Improving a Nanobody Against a Plant Phospholipase C, One Trial at a Time

The target is phosphoinositide phospholipase C from Mesangiospermae, the main group of flowering plants; the sequence may be a single domain of it.

Target: MQGMFRANGGCGYVKKPDFLLHDGPNMDVFYPHAQLHVREILKVKVFMGEGWDLDFRRTHFDLYSPPDFFVKLAIAGVPADKAKRKTKVIEDDWLPEWNEEREFPLTVPELAVLRIEALEYDTSGQNDFGGQTSLPISELRTGIRAVPLHNRRGDKYKSVRLLMQFEFA

Starting nanobody, the first baseline, numbered straight along the chain: QVQLVESGGGLVQSGDSLRLSCTASGRTFSDLIFGWYRQAPGKRRELVADISNNGNSYYADSVKGRFTISRDNTKDTVYLQMNSLKPEDTAVYYCNAEYWESNDDYWGKGTQVTVSS

Folding the sequences together gives this model.
């Protein structure tokens, strides 16, 4: 199936005037007025995470109980596609297992980016950072994947990763 | 900058239903992502259900099939319909909200739900 290979400039294709602006010799530059319909549904399953005990335990924080991790999944893109979902919190576990699935209906998958964050739950509401990555939907590979996480500056952690599954419907 | 007020809690018997409401004050209700959490005595706060700004929802296994989360953007209100209540559902229920751009949460003060056997 050639559907996973799109023409170069996929993001530019969706942003071109025929979609967002009308720019023709006629008067039809109102692509933004067209109703957007769901073209794909991204299914994301978050199985488990690992690696914090290796990368984080070497700090002064290894004197405390294991963290309470959860995963946040967000779609950045056109306004109709923006969404954020959270897993449950797994208490006191360096090897959390969530086994949760979330769906993201997409109208403009070419502009969509899946943002993934692992966070440590804090009852104050100011959750601690546990890793992040961003995966453009146009380049997303389906199936079960080990997804490495990165620090806030974008440097990849040595051991921290999530086991996830990506599917399109 | 977002204020959340829960209501609808109370004392009920096993098998009863309750509907919780969470009214948000702020300018961007439609941009908020909401969750209902609960905390029983001596336990940590746990996610019960959440709903994204586009209406998609998730439920914890312990409440799936019994609870329904919904949102009404015209009333700036999120609901949790709780059916077939069990004593194990006894907890303070908290409304949670966040903007898409934020990793910090806004919390209500909670509403007590007590289910007697």
């Amino acid at each position: 199936m050639q559907g996973m290979f799109r023409a170069n400039g996929g993001c530019g294709y969706v942003k071109k005037p025929d979609f967002l602006l009308h720019d023709g010799p006629n008067m039809d530059v109102f692509y933004p007025h067209a109703q957007l319909h769901v073209r794909e549904i991204l299914k994301v399953k978050v199985f488990m995470g690992e690696g914090w005990d290796l990368d984080f335990r070497r700090t002064h924080f290894d004197l405390y109980s294991p963290p309470d991790f959860f995963v946040k999944l967000a779609i950045a893109g056109v306004p109709a596609d923006k969404a954020k979902r959270k897993t449950k919190v797994i208490e006191d576990d360096w090897l959390p297992e969530w086994n949760e699935e979330r769906e993201f209906p997409l109208t403009v998958p070419e502009l969509a980016v899946l943002r993934i964050e692992a966070l440590e739950y804090d009852t104050s509401g100011q959750n601690d950072f546990g890793g992040q990555t961003s995966l453009p939907i146009s380049e997303l590979r389906t199936g079960i994947r080990a997804v490495p996480l990165h620090n806030r500056r974008g440097d990849k952690y040595k051991s921290v990763r999530l086991l996830m599954q990506f599917e399109f419907a | 900058q977002v204020q959340l007020v829960e209501s609808g809690g109370g004392l009920v018997q096993s098998g009863d239903s309750l509907r919780l409401s969470c009214t948000a004050s702020g300018r961007t209700f439609s941009d908020l992502i909401f969750g209902w959490y609960r905390q029983a005595p001596g336990k940590r706060r746990e996610l019960v259900a959440d709903i994204s700004n586009n209406g998609n929802s998730y439920y914890a296994d312990s409440v799936k099939g019994r609870f329904t989360i919904s949102r009404d953007n015209t009333k700036d209100t999120v609901y949790l319909q709780m059916n077939s209540l069990k004593p194990e559902d006894t907890a303070v229920y908290y409304c949670n909200a966040e903007y898409w751009e934020s990793n910090d949460d806004y919390w209500g003060k909670g509403t007590q739900v007590t289910v007697s056997s």

The structures and binding effects described here are all computed predictions; none has been measured.

Trial 1 combines I33N, in CDR1, with S52P, in CDR2. The pair is expected to reduce affinity, so the baseline stays as it is. Neither the baseline nor the variant has a reliable predicted pose, so no contact can account for the loss, and it cannot be assigned to either mutation.

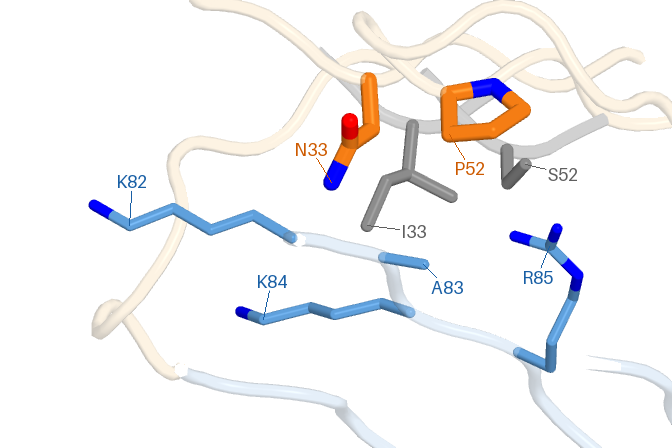
Mutations I33N and S52P near target residues K82, A83, K84 and R85, with the old side chain in gray, the new one in orange and the target's residues in blue. Each close-up shows one of several predicted models, with close polar atoms joined by dashes; a bond that most other predictions lack is treated as absent in the text.

Trial 2 returns to the same baseline with I33L in CDR1 and N96L and D105T in CDR3. Together they score below it, and none is kept. Again the poses are too uncertain to interpret. D105T does remove a negative charge and N96L a polar group, but which change matters is unresolved.

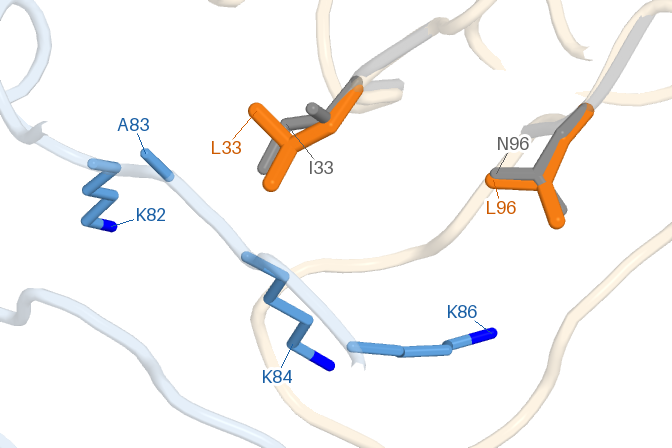
Mutations I33L and N96L near target residues K82, A83, K84 and K86, with the old binder laid onto the new pose.

Trial 3 tests S52P alone, and it is predicted to be neutral. The baseline is unchanged. Since proline at 52 costs almost nothing by itself, the loss in trial 1 probably depends on I33N, alone or in combination with the proline. No trustworthy pose is available to show how.

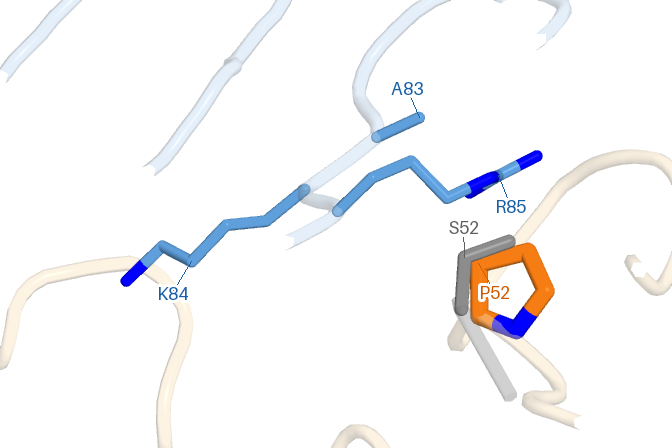
Mutation S52P near target residues A83, K84 and R85.

Trial 4 brings together S57P in CDR2 and N103S and D104N in CDR3. Predicted affinity increases, and all three mutations enter the baseline. In the new pose, S103 makes backbone hydrogen bonds to the target's K72 and N127, and its side chain bonds to E117. N104 lies against Q126, while P57 has no lasting contact. Small, polar serine seems to suit the spot beside E117, but with no dependable earlier pose for comparison, the gain belongs to the set.

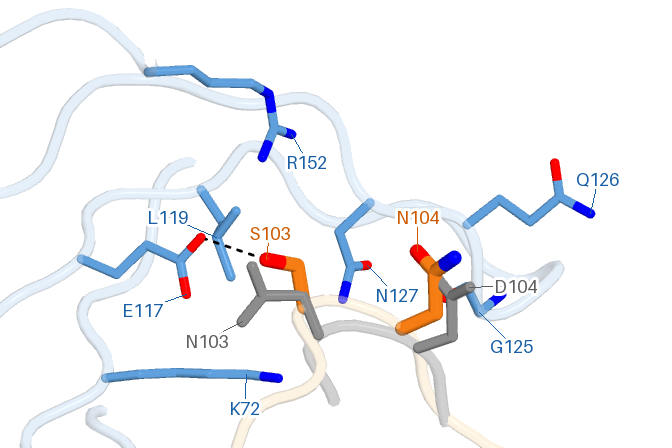
Mutations N103S and D104N near target residues K72, E117, L119, G125, Q126, N127 and R152.

Trial 5 changes two CDR2 residues, N56S and Y58H. The pair scores above the baseline and is carried forward. Residue 56 keeps its backbone hydrogen bond to the target's R85, and the serine side chain adds another. Y58 rests against R102; H58 touches both R102 and R85. Elsewhere, S52 and P57 gain hydrogen bonds to K84 and R85, while W100 loses its contact with R115. The additional polar contacts around R85 may explain the improvement, though the two mutations are not separated.

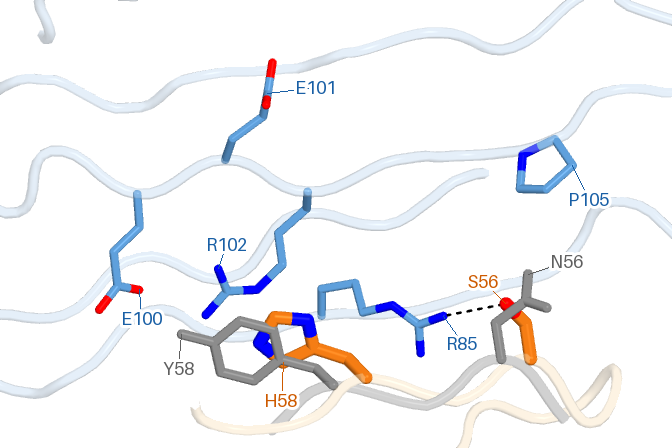
Mutations Y58H and N56S near target residues R85, E100, E101, R102 and P105.

Trial 6 makes one CDR3 mutation, W100L. Predicted affinity decreases sharply, and W100 stays. In the baseline this tryptophan lies across the target's A74, I75, A76, K82 and K84, with hydrogen bonds to the backbone of I75 and A83 and one from its own backbone to K84. The variant has no dependable pose. Leucine is smaller and cannot make the tryptophan's side-chain hydrogen bond, a likely reason for the loss in this baseline.

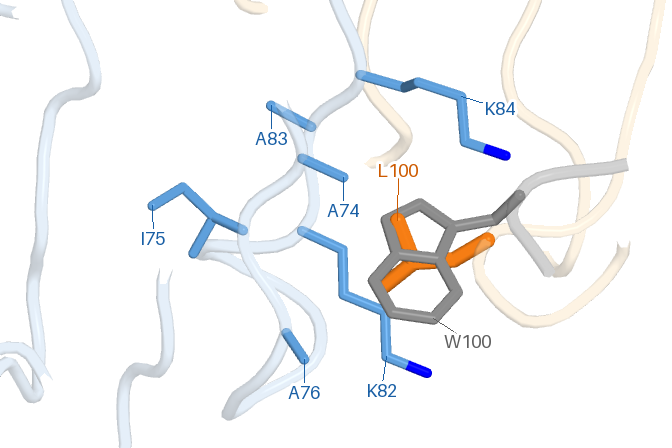
Mutation W100L near target residues A74, I75, A76, K82, A83 and K84.

Trial 7 alters three CDR3 residues: Y99V, S102H and S103R. The set is predicted to be strongly deleterious and is dropped. Before the change, Y99 only grazes the target's K84, S102 holds K84 through its backbone, and S103 bonds to K72, N127 and E117 and touches L119. Afterward the binder cannot be placed with confidence. Two of the new side chains are much bulkier than serine, which may disturb this close-fitting loop, but no single mutation can be blamed.

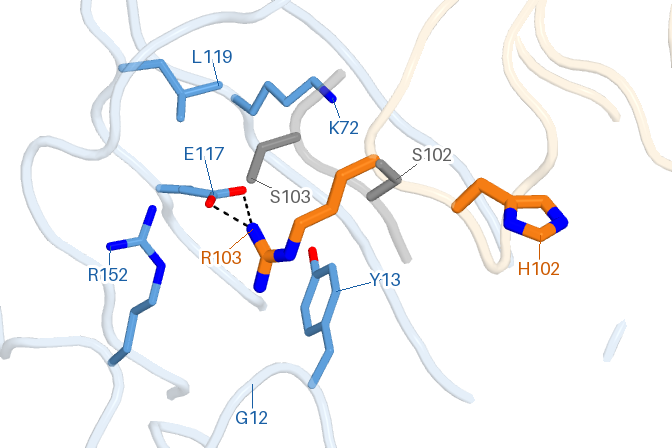
Mutations S103R and S102H near target residues G12, Y13, K72, E117, L119 and R152.

Trial 8 joins P57S in CDR2 with Y99N and S102Y in CDR3. It scores far below the baseline, which remains in place. The starting contacts are modest: backbone hydrogen bonds from P57 to R85 and from S102 to K84, plus the light touch of Y99 on K84. No reliable pose survives. Large tyrosine in place of small S102 is one plausible cause, but the other two mutations could contribute.

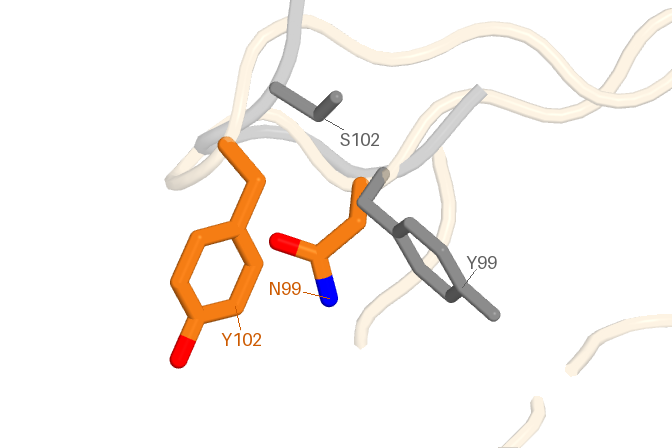
Mutations S102Y and Y99N, with no target residue close enough to be drawn.

Trial 9 combines D50Q in CDR2 with S102G and S103R in CDR3. The outcome is about level with the baseline, so nothing is adopted. Q50 still lies against the target's R85 but gives up the salt bridge made by D50. G102 keeps the backbone bond to K84. R103 keeps its backbone bonds to K72 and N127 and adds a side-chain bond to the backbone of N127, yet it loses E117 and comes near R152, which carries the same positive charge. These gains and losses may roughly cancel.

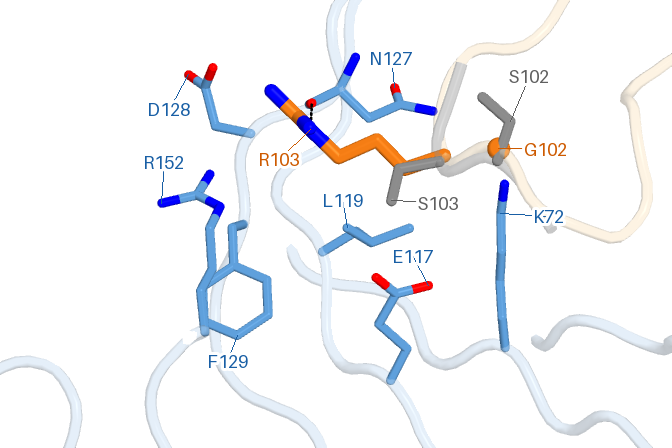
Mutations S103R and S102G near target residues K72, E117, L119, N127, D128, F129 and R152.

Trial 10 pairs S52P in CDR2 with E98D in CDR3. The pair is predicted to be beneficial and joins the baseline. P52 lies against R85 but lacks the hydrogen bonds S52 made to R85 and the backbone of K84. D98 keeps salt bridges with K72 and K84 and loses the one with K86. Elsewhere, R44 pairs with D68, N104 bonds to K72 and D105 to N127, while Y37, P57 and H58 each lose a contact. Retaining a negative charge at 98 suits the lysines, but the mixed contacts do not clearly explain the gain.

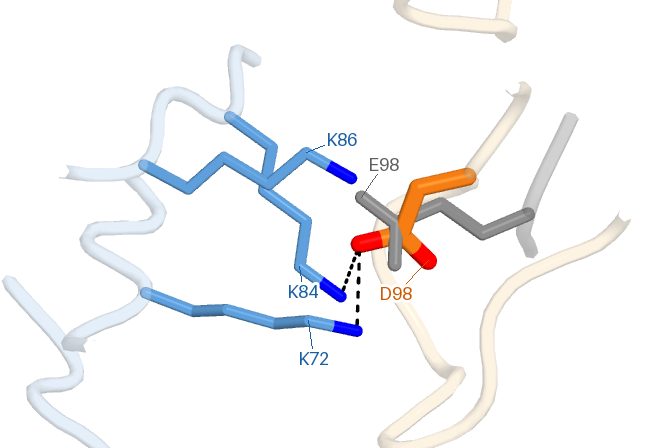
Mutation E98D near target residues K72, K84 and K86.

Trial 11 makes three mutations, N53S and N54G in CDR2 and N104Y in CDR3. Predicted affinity falls a long way, and the baseline stands. The original asparagines are well used: N53 and N54 bond to the backbone of K82 and A80, and N104 contacts K72, G125, Q126 and N127. The variant has no dependable pose. Glycine has no side chain with which to replace the bond from N54, and tyrosine is much larger than N104; either could contribute.

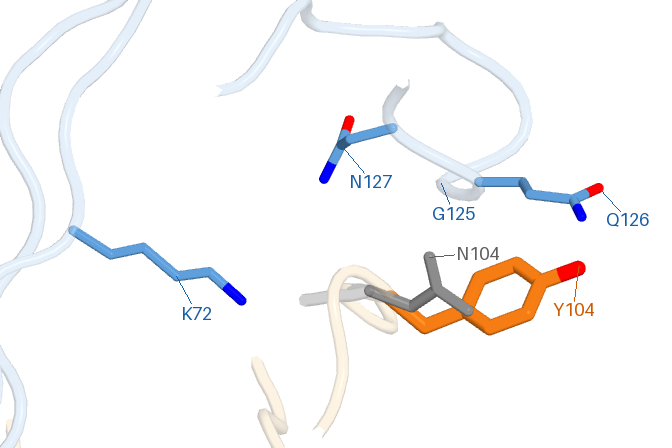
Mutation N104Y near target residues K72, G125, Q126 and N127.

Trial 12 tests S56R and P57L in CDR2 with S102R in CDR3. The combination is expected to reduce affinity greatly and is rejected. S56 and S102 hold R85 and K84 through backbone hydrogen bonds, and P57 makes slight contact with R85. The new pose is unreliable. Two added arginines near positively charged R85 and K84 probably bring repulsion, although P57L changes at the same time.

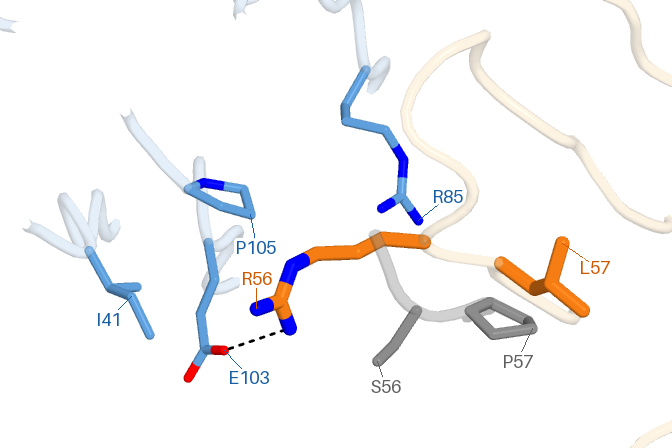
Mutations S56R and P57L near target residues I41, R85, E103 and P105.

Trial 13 isolates E101D in CDR3. It scores below the baseline, and E101 is retained. E101 forms a salt bridge with the target's K82, whereas D101 makes only slight contact with K84. D31 picks up a salt bridge with K82, but S56 and N104 lose their backbone bonds to R85 and K72. Aspartate has the same charge on a shorter side chain, so lost reach is a likely reason.

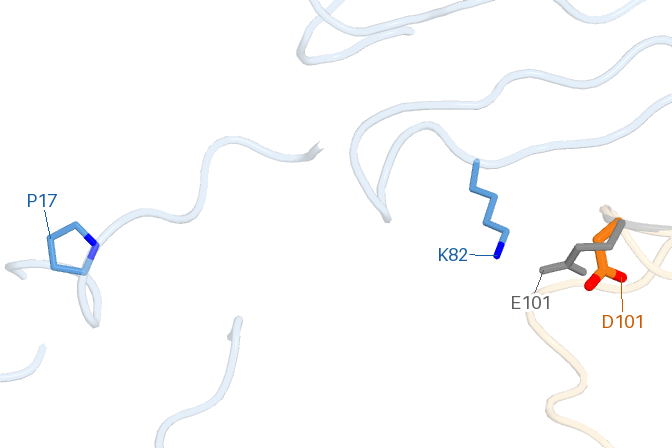
Mutation E101D near target residues P17 and K82.

Trial 14 places I33L in CDR1 alongside S102N in CDR3. The pair is predicted to be deleterious and is not kept. I33 rests against K84, while L33 shifts toward R85 and K86. N102 preserves the backbone bond to K84. D31, Y37 and N54 gain polar contacts, but S56, W100 and N104 lose backbone bonds. The exchange does not clearly explain the loss.

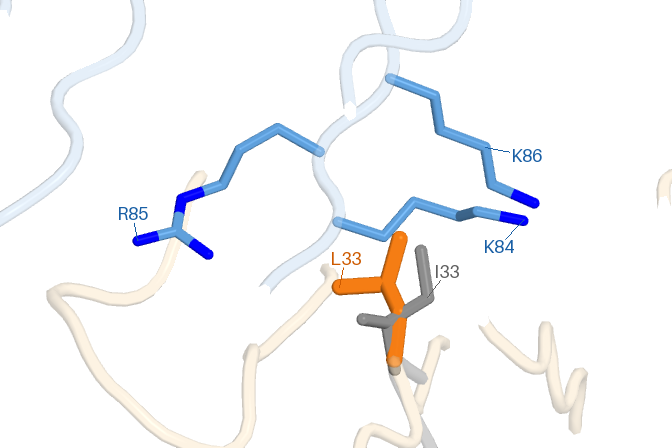
Mutation I33L near target residues K84, R85 and K86.

Trial 15 combines N54L and G55D in CDR2 with S103W in CDR3. It falls far below the baseline, which is retained. N54 had bonded to the backbone of A80, G55 had only brushed R85, and S103 had held K72, N127 and E117 while touching L119. The variant cannot be placed reliably. Leucine cannot replace the side-chain hydrogen bond of N54, and this may be part of the cost.

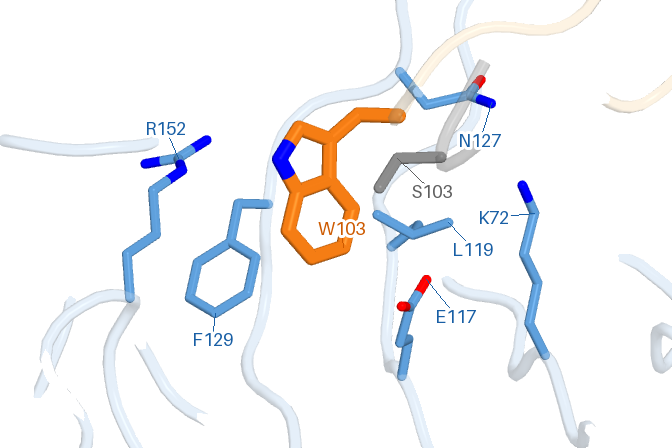
Mutation S103W near target residues K72, E117, L119, N127, F129 and R152.

Trial 16 makes I33N in CDR1 alone. Predicted affinity increases, and N33 enters the baseline. Like I33, it lies against K84. N53 and N54 now touch K82, and D98 trades its salt bridge with K84 for one with K86; R44 loses D68. A polar side chain may suit charged K84 better than isoleucine does, but the losing pair in trial 1 suggests that the benefit depends on the rest of the design.

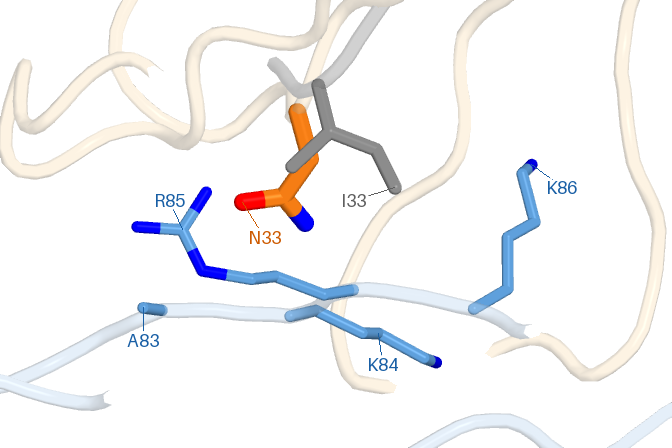
Mutation I33N near target residues A83, K84, R85 and K86.

Trial 17 combines N53I in CDR2 with W100L and E101D in CDR3. The set scores above the baseline and is carried forward. I53 stays against K82. L100 remains beside A74, I75, A76 and K82, gains A83, loses R115 and keeps its backbone bond to K84. D101 lightly touches K84 and R115, where E101 had no lasting contact. D98 regains K84, while N104 loses K72. Leucine's nonpolar side chain suits the alanines and isoleucine, but W100L and E101D each lost alone in earlier baselines, so the gain appears to depend on context or on N53I.

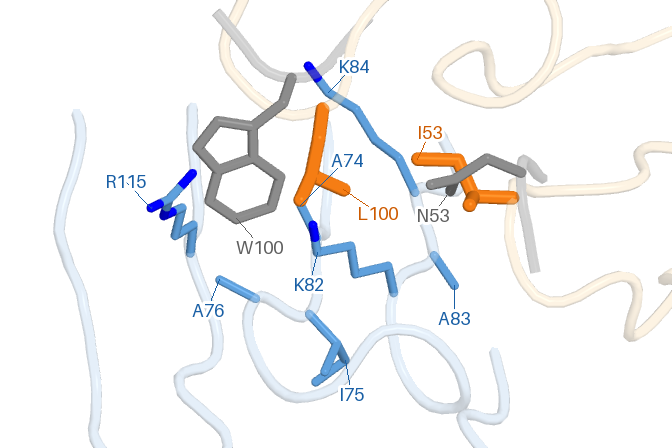
Mutations W100L and N53I near target residues A74, I75, A76, K82, A83, K84 and R115.

Trial 18 joins D50L in CDR2 with L100K in CDR3. It is predicted to be strongly deleterious, and the baseline holds. D50 forms a salt bridge with R85, which leucine cannot do. L100 lies among A74, I75, A76, K82 and A83; lysine would put a positive charge there, close to K82. Both changes look unfavorable, but no reliable pose shows which matters more.

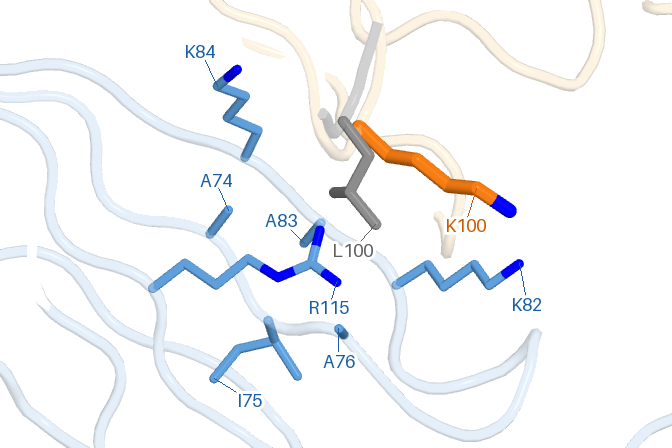
Mutation L100K near target residues A74, I75, A76, K82, A83, K84 and R115, with the variant laid onto the earlier design's pose.

The best design overall is therefore the one from trial 17, predicted to bind far better than the starting nanobody: QVQLVESGGGLVQSGDSLRLSCTASGRTFSDLNFGWYRQAPGKRRELVADIPINGSPHYADSVKGRFTISRDNTKDTVYLQMNSLKPEDTAVYYCNADYLDSSNDYWGKGTQVTVSS

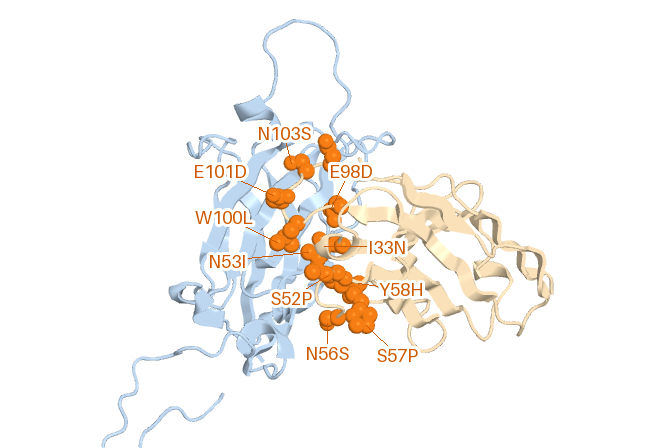
The whole final complex, with the target in pale blue, the binder in pale orange and the side chains that differ from the start shown as orange spheres.

This target presents a strongly basic surface, and the predictions favor a binder that answers it with negative charge. In the final model D98 pairs with K72, K84 and K86, D105 with K72 and K86, and D50 with R85. Glutamine at 50 was tolerated in one neutral set, so that charge may be helpful rather than essential. Position 100 favors a nonpolar side chain against A74, I75, A76 and A83: tryptophan or leucine, depending on the surrounding design, but probably not lysine. Asparagine at 33 is favored in the later designs, while leucine there appeared only in losing sets.

Small residues look safest at 102 and 103. Glycine at 102 was tolerated, whereas histidine, tyrosine and arginine there came only in sets that lost heavily. At 103, serine reaches E117; arginine gave mixed results, and tryptophan appeared in a losing set. Asparagine is the better-supported choice at 54 and 104, where it bonds to K82 and N127. The main things to avoid are added positive charge facing the lysines and arginines, and bulk in the tight part of CDR3, though most of these warnings come from mutations tested together.